Side-chain swaps in a minibinder for Stage V sporulation protein S

The starting design is a 64-residue minibinder that rests all three of its helices against Stage V sporulation protein S from Paenibacillus. Every structure and outcome here is predicted, and none is measured.

Target sequence: MRKLMLEALFYLAWGRIMKMRPFAKVSPSLGDYMQETTYESDRDAHRQAVQISKALHLVSPHVFWETECLVMAFAAMKMLERRKLPSTLYLGMRRDEKGGNAAHAWLRSGRFYLTGAKEIEQYTVVGRFAKQFN

Starting design: SEEDEEENKKVNEKMIKYEEEELKELKKELEEDDSEEVRKEIEEAEEALEFLKNHSFYKLYKGF

In silico complex, binder last:
Amino acid sequence: MRKLMLEALFYLAWGRIMKMRPFAKVSPSLGDYMQETTYESDRDAHRQAVQISKALHLVSPHVFWETECLVMAFAAMKMLERRKLPSTLYLGMRRDEKGGNAAHAWLRSGRFYLTGAKEIEQYTVVGRFAKQFN
Amino acid sequence: SEEDEEENKKVNEKMIKYEEEELKELKKELEEDDSEEVRKEIEEAEEALEFLKNHSFYKLYKGF
Repeated sequence: MRKLMLEALFYLAWGRIMKMRPFAKVSPSLGDYMQETTYESDRDAHRQAVQISKALHLVSPHVFWETECLVMAFAAMKMLERRKLPSTLYLGMRRDEKGGNAAHAWLRSGRFYLTGAKEIEQYTVVGRFAKQFN
Repeated sequence: SEEDEEENKKVNEKMIKYEEEELKELKKELEEDDSEEVRKEIEEAEEALEFLKNHSFYKLYKGF
């Protein structure tokens, strides 16, 4: 777990940098547009995804930069990529109570939602990116 | 940055075109198999199009 938390710290910094870039330059790196990866995964793949999510959530409250949903999702995606585990990034929108729009991002591998899993049913998916390996 | 904004608009237009084509296919599927699942997918696609057309998806990216 300690090595995984150091990796999470690094990729949370990387994810913050990626969020600062224009969307058109970042989007090609997110995966195949409007596709989804399988919900199937073996036990070892599932365990790795759970440990990655745990590390990210243990570290994120303690960094000095913003680690909102997109930063968390970018970090999780890179940690999965290093392990050749598939991911699907979802981008969603909803109307908030004040008449504006709220945006959310969440990341899935197999049936497990690594980041942004809270209240995803409230959002309309406006983008999907599937990243496959092998 | 005006160049970046133009590129973001092109990506947003590509996303709109994908949703419009998906919606077209879903409406065709509904005619062949009228199910609650297909009706829900149509509603979701129509809502996604509203967001993409009216709120500029690339501005959404900055709001995360």

Binder helix 1 runs past target Phe23, Tyr33 and Met34, helix 2 covers target Met93, Thr124 and Val126, and helix 3 reaches target Leu70, Leu91 and Ala103. Swaps are always in the binder, and each variant is compared with the baseline, the best design so far.

The first variant combines p.Asp4Phe, beside target Pro22, with p.Phe51Tyr and p.Leu52Asp, where both old residues touch target Val126. It scores far below the baseline. No reliable binding arrangement emerges, perhaps because aspartate puts charge against a nonpolar patch.

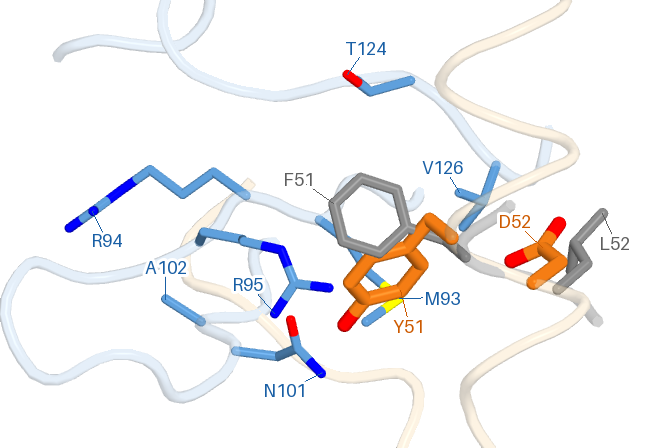
Swaps p.Phe51Tyr and p.Leu52Asp overlaid on the earlier pose near target Met93 and Val126, with old side chains gray, new ones orange and target residues blue. Only one of the repeated predictions is pictured each time, with dashes for its possible hydrogen bonds; some don't hold up in repeat predictions, and the text doesn't count them.

Next come p.Glu19Trp, p.Lys62Arg and p.Phe64Ala. The glutamate grazes target Met34, the lysine grazes target Lys19, and the phenylalanine lies against target Leu70, Leu91 and Ala103. Predicted affinity is higher, and all three carry forward. Binder Trp19 meets target Met34 and Val126, hydrogen bonding to the latter's backbone, which may outweigh the packing surrendered by binder Ala64. That alanine also forms a backbone hydrogen bond with target Cys69.

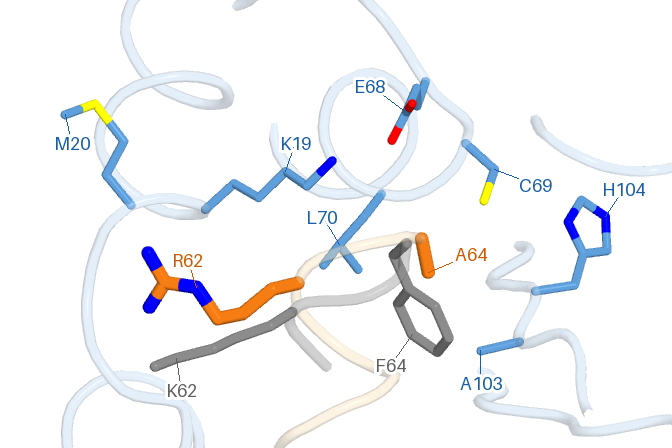
Swaps p.Phe64Ala and p.Lys62Arg with target Lys19, Cys69 and Ala103.

Swap p.Tyr61Ile replaces a ring touching target Phe23 and Leu70, while p.Arg62Lys restores lysine at a position bonded to target Lys19. The calculation favors the pair, which joins the baseline. Binder Ile61 reaches target Ala103, His104 and Ala105, possibly refilling space vacated by binder Phe64, and the lysine adds a hydrogen bond to the backbone of target Met20.

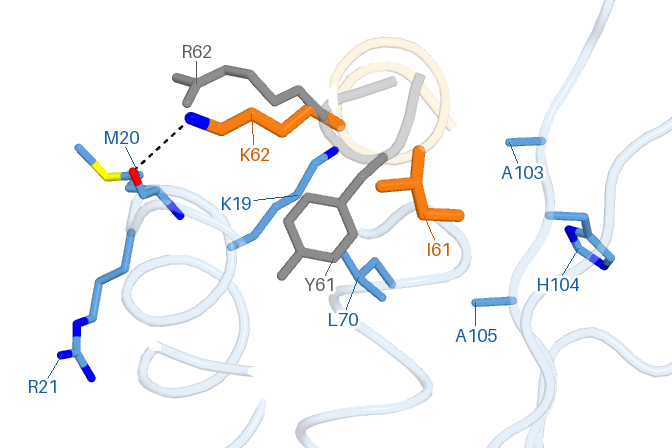
Swaps p.Tyr61Ile and p.Arg62Lys with target Lys19, Leu70 and Ala103.

Swaps p.Phe51Leu and p.Leu52Phe exchange residues resting on target Met93 and Val126, respectively. This is predicted to be severely damaging, and the binder cannot be placed with confidence. Since composition is unchanged, side-chain shape probably matters here beyond hydrophobicity.

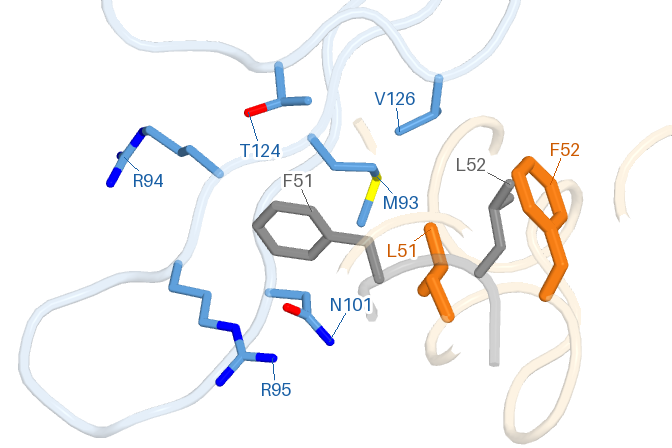
Swaps p.Phe51Leu and p.Leu52Phe with target Met93 and Val126.

Two rings flanking target Met93 change in p.Phe51Tyr and p.Phe57Ile. Predicted affinity is much lower. The tyrosine keeps most contacts and bonds to the backbone of target Arg95, while the isoleucine loses target Phe23 and Leu91. Either the added hydroxyl or the lost packing could be responsible.

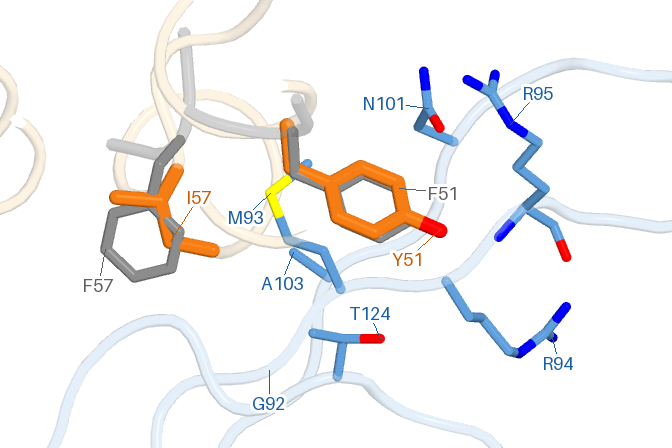
Swaps p.Phe51Tyr and p.Phe57Ile with target Met93 and Arg95.

Another variant pairs p.Lys14Ile, against target Tyr33, with p.Phe57Ser, whose old ring spans target Phe23, Leu91 and Met93. The calculation strongly disfavors it. The isoleucine keeps its neighbor, but the serine only brushes target Met93, probably leaving a hydrophobic hollow unfilled.

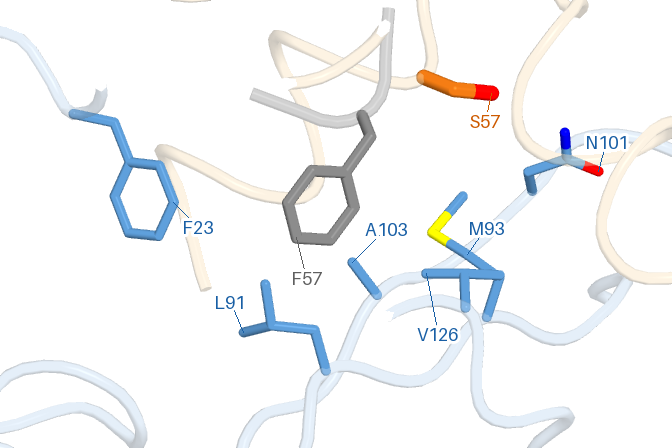
Swap p.Phe57Ser with target Phe23, Leu91 and Met93.

Swap p.Met15Leu alters a contact with target Tyr33 and Val126, while p.Phe51Arg and p.Phe57Leu replace the rings at target Met93. This variant scores below the baseline. Both leucines retain some packing, but the arginine sits near target Arg95, suggesting repulsion between positive charges.

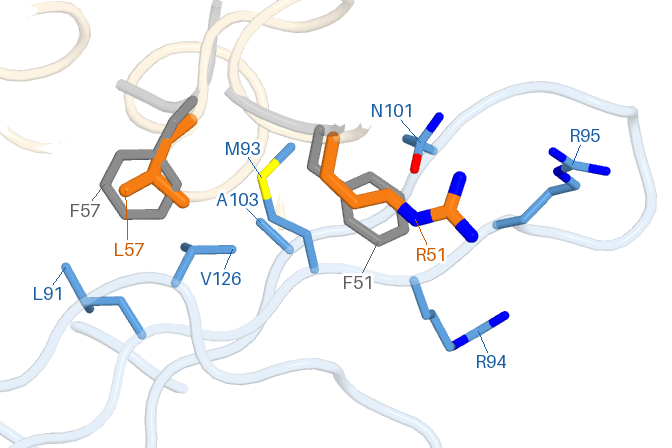
Swaps p.Phe51Arg and p.Phe57Leu with target Leu91, Met93 and Arg95.

In p.Glu50Ile and p.Phe51Glu, the old glutamate forms a salt bridge with target Arg95 and the ring covers target Met93, Asn101 and Thr124. Predicted affinity is lower. Binder Glu51 takes over the salt bridge but loses target Asn101 and Thr124, so charge pairing seems a poor substitute for the ring's breadth.

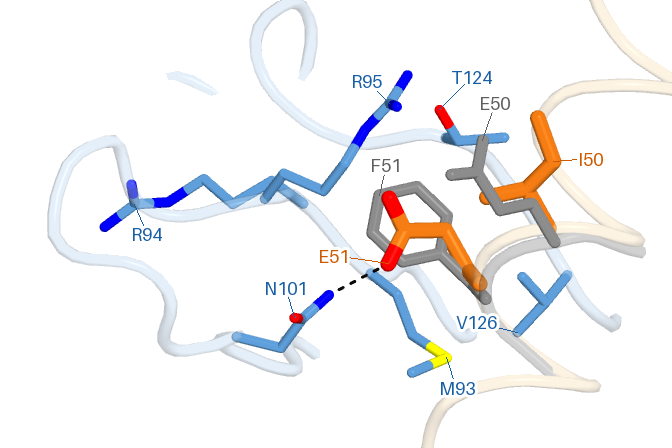
Swaps p.Phe51Glu and p.Glu50Ile with target Met93 and Arg95.

Swaps p.Ile61Tyr and p.Gly63Met replace an isoleucine on target Leu70 and Ala103 and a glycine that hardly reaches target Glu68. They are predicted to be advantageous, and both are kept. The tyrosine nestles among target Phe23, Leu70, Phe74 and Leu91, while the methionine covers target Asn101 through Ala103. Removing this tyrosine was part of an earlier gain, so its value may depend on a neighbor covering target Ala103.

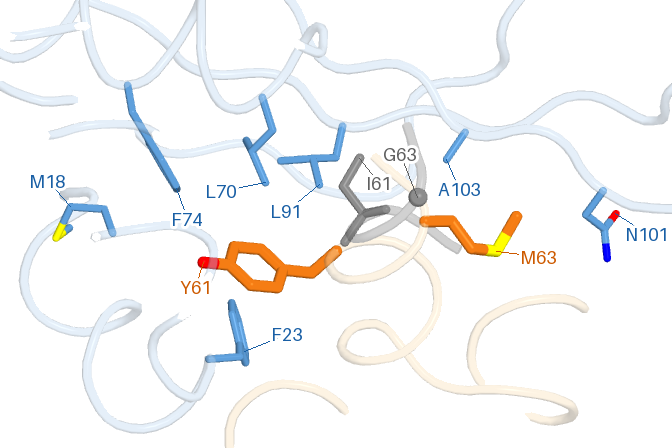
Swaps p.Ile61Tyr and p.Gly63Met with target Phe23, Phe74 and Ala103.

Swap p.Asn54Lys, at a position without lasting target contact, accompanies p.Phe57Ile, whose old ring now touches target Phe23, Leu91, Gly127 and Phe129. The pair is predicted to be tolerated, scoring about level, and the baseline stands. This time the isoleucine holds target Phe23 and Leu91, suggesting that an aliphatic side chain can serve in this setting.

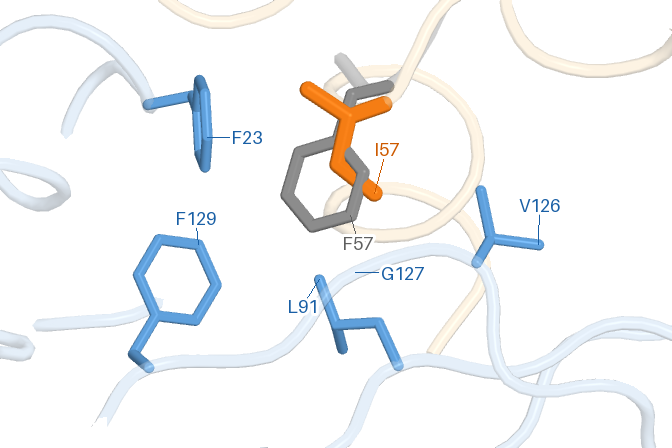
Swap p.Phe57Ile with target Phe23, Leu91 and Val126.

Swaps p.Met15Trp and p.Phe57Tyr change two residues on target Gly127 and Phe129, and p.Lys62His changes one skimming target Lys19. The calculation disfavors the set. The tryptophan spreads widely and the tyrosine shifts to bond with the backbone of target His104. These contacts do not explain the decline.

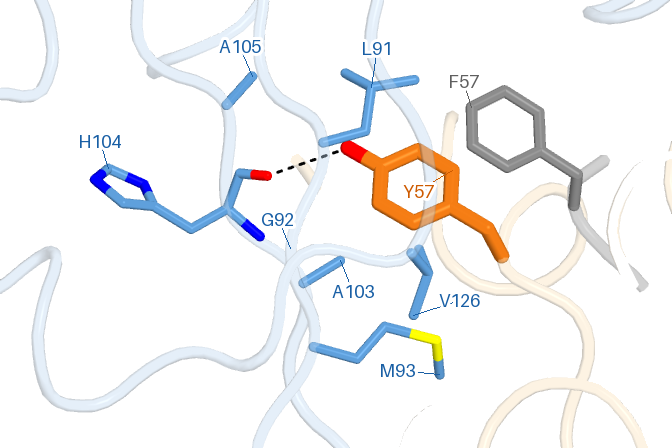
Swap p.Phe57Tyr with target Leu91, Met93 and His104.

With p.His55Pro and p.Tyr58Gln, the outgoing histidine lightly touches target Asn101 and the tyrosine leans on target Phe23. The variant scores far below the baseline. Glutamine trades that packing for a hydrogen bond to the same residue's backbone, and proline, lacking an amide hydrogen, may distort the end of helix 2.

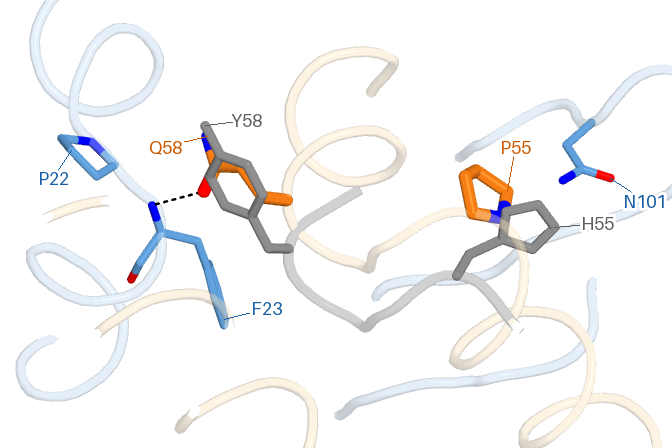
Swaps p.Tyr58Gln and p.His55Pro with target Phe23 and Asn101.

Swaps p.Lys14Glu, p.Tyr18Trp and p.Tyr61Gln replace residues on target Tyr33, Met34 and the Phe74 pocket, respectively. Together they are predicted to be damaging. The glutamate disengages, the tryptophan still packs, and the glutamine bonds to target backbone but loses target Phe74 and Leu91. New hydrogen bonds apparently fail to repay lost hydrophobic contact.

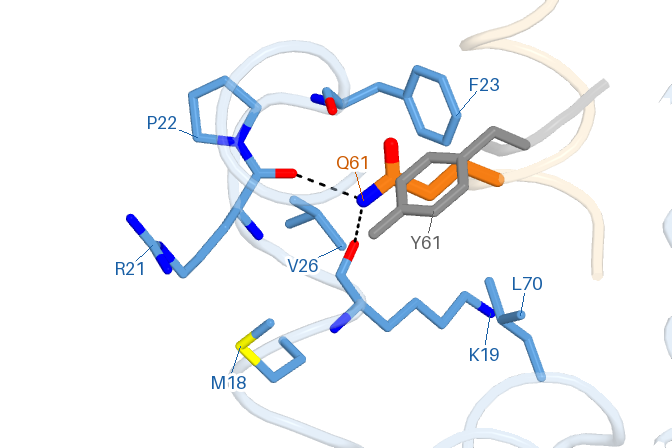
Swap p.Tyr61Gln with target Lys19, Arg21 and Phe23.

Swap p.Met15Tyr replaces a residue lying on target Met34, Gly127 and Phe129, alongside p.His55Pro near target Asn101. Predicted affinity is far lower. The tyrosine gains target Phe23 and Tyr33 but leaves target Met34 and Gly127. This shift or strain from proline could account for the drop.

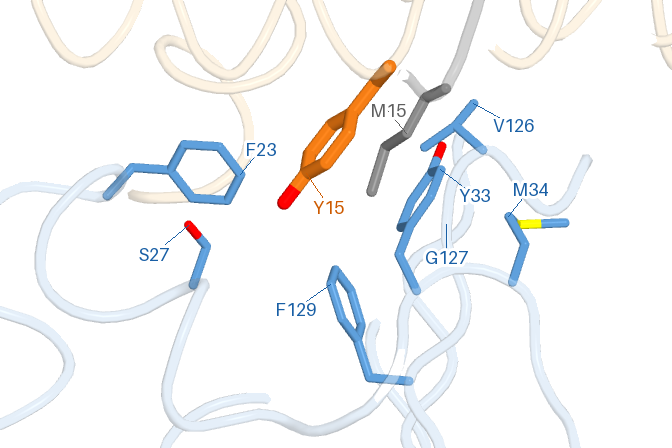
Swap p.Met15Tyr with target Phe23, Tyr33 and Phe129.

Swap p.Glu7Leu, against target Ala24, comes with p.Met15Gln at the same methionine site. The calculation heavily disfavors them. The leucine makes only glancing contact and the glutamine packs against target Tyr33 alone, plausibly being too polar for methionine's niche.

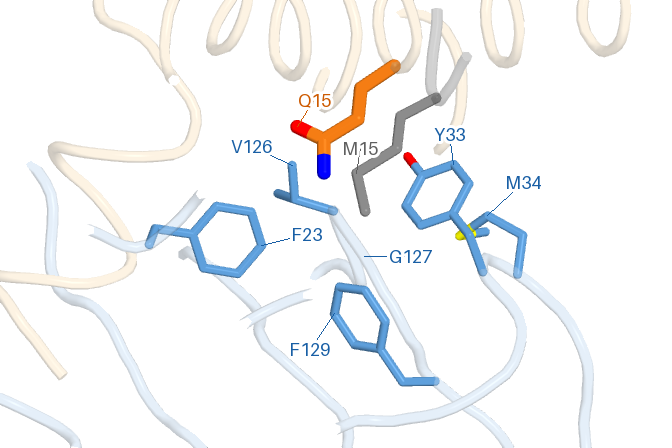
Swap p.Met15Gln with target Tyr33, Met34 and Phe129.

Swaps p.Met15Tyr and p.His55Pro recur with p.Glu47Leu, which replaces a hydrogen-bond partner of target Thr124. The variant scores below the baseline. The tyrosine shifts as before, and the leucine rests on target Thr124. The loss is milder than with the pair alone, hinting that leucine helps in this background.

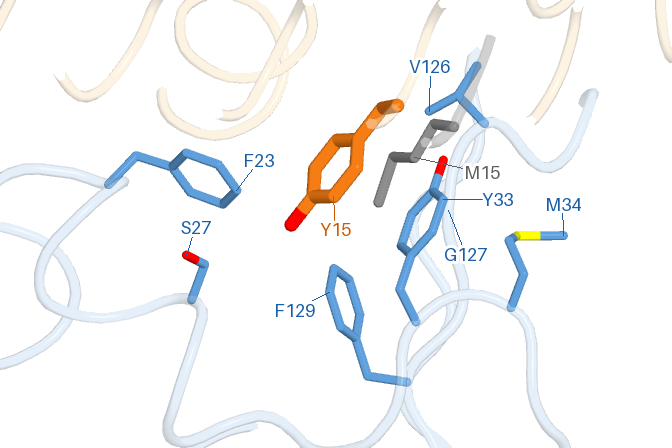
Swap p.Met15Tyr with target Tyr33, Met34 and Gly127.

The best design is the baseline established by p.Ile61Tyr and p.Gly63Met. It scores far above the start, with a confidently predicted interface, and its net changes are p.Glu19Trp, p.Gly63Met and p.Phe64Ala.

Final design: SEEDEEENKKVNEKMIKYWEEELKELKKELEEDDSEEVRKEIEEAEEALEFLKNHSFYKLYKMA

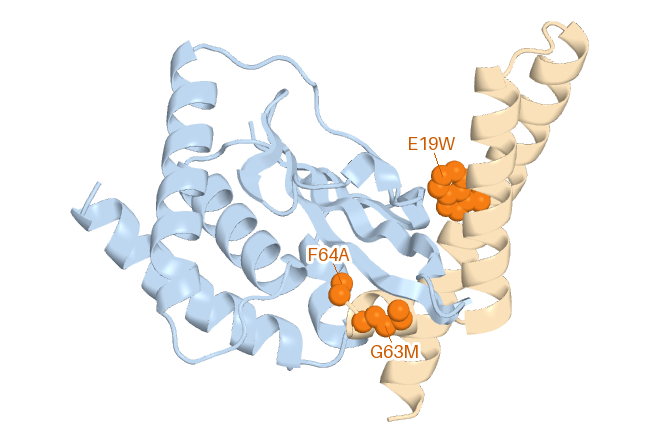
The final complex, with target pale blue, binder pale orange and side chains that differ from the start as orange spheres.

The predictions favor closely fitted nonpolar contact, although grouped swaps leave individual contributions uncertain. On helix 1, they prefer flexible binder Met15 against target Gly127 and Phe129, and bulky binder Trp19 against target Met34 and Val126. On helix 2, they prefer the plain ring of binder Phe51 on target Met93 and aliphatic binder Leu52 on target Val126. Helix 3 does best with phenylalanine or, in context, isoleucine at 57, and with binder Tyr61 near target Phe74 while binder Met63 covers target Ala103. The calculation disfavors variants with charge at binder positions 51 or 52, serine at 57, glutamine at 15, 58 or 61, large rings at 15, or proline at 55.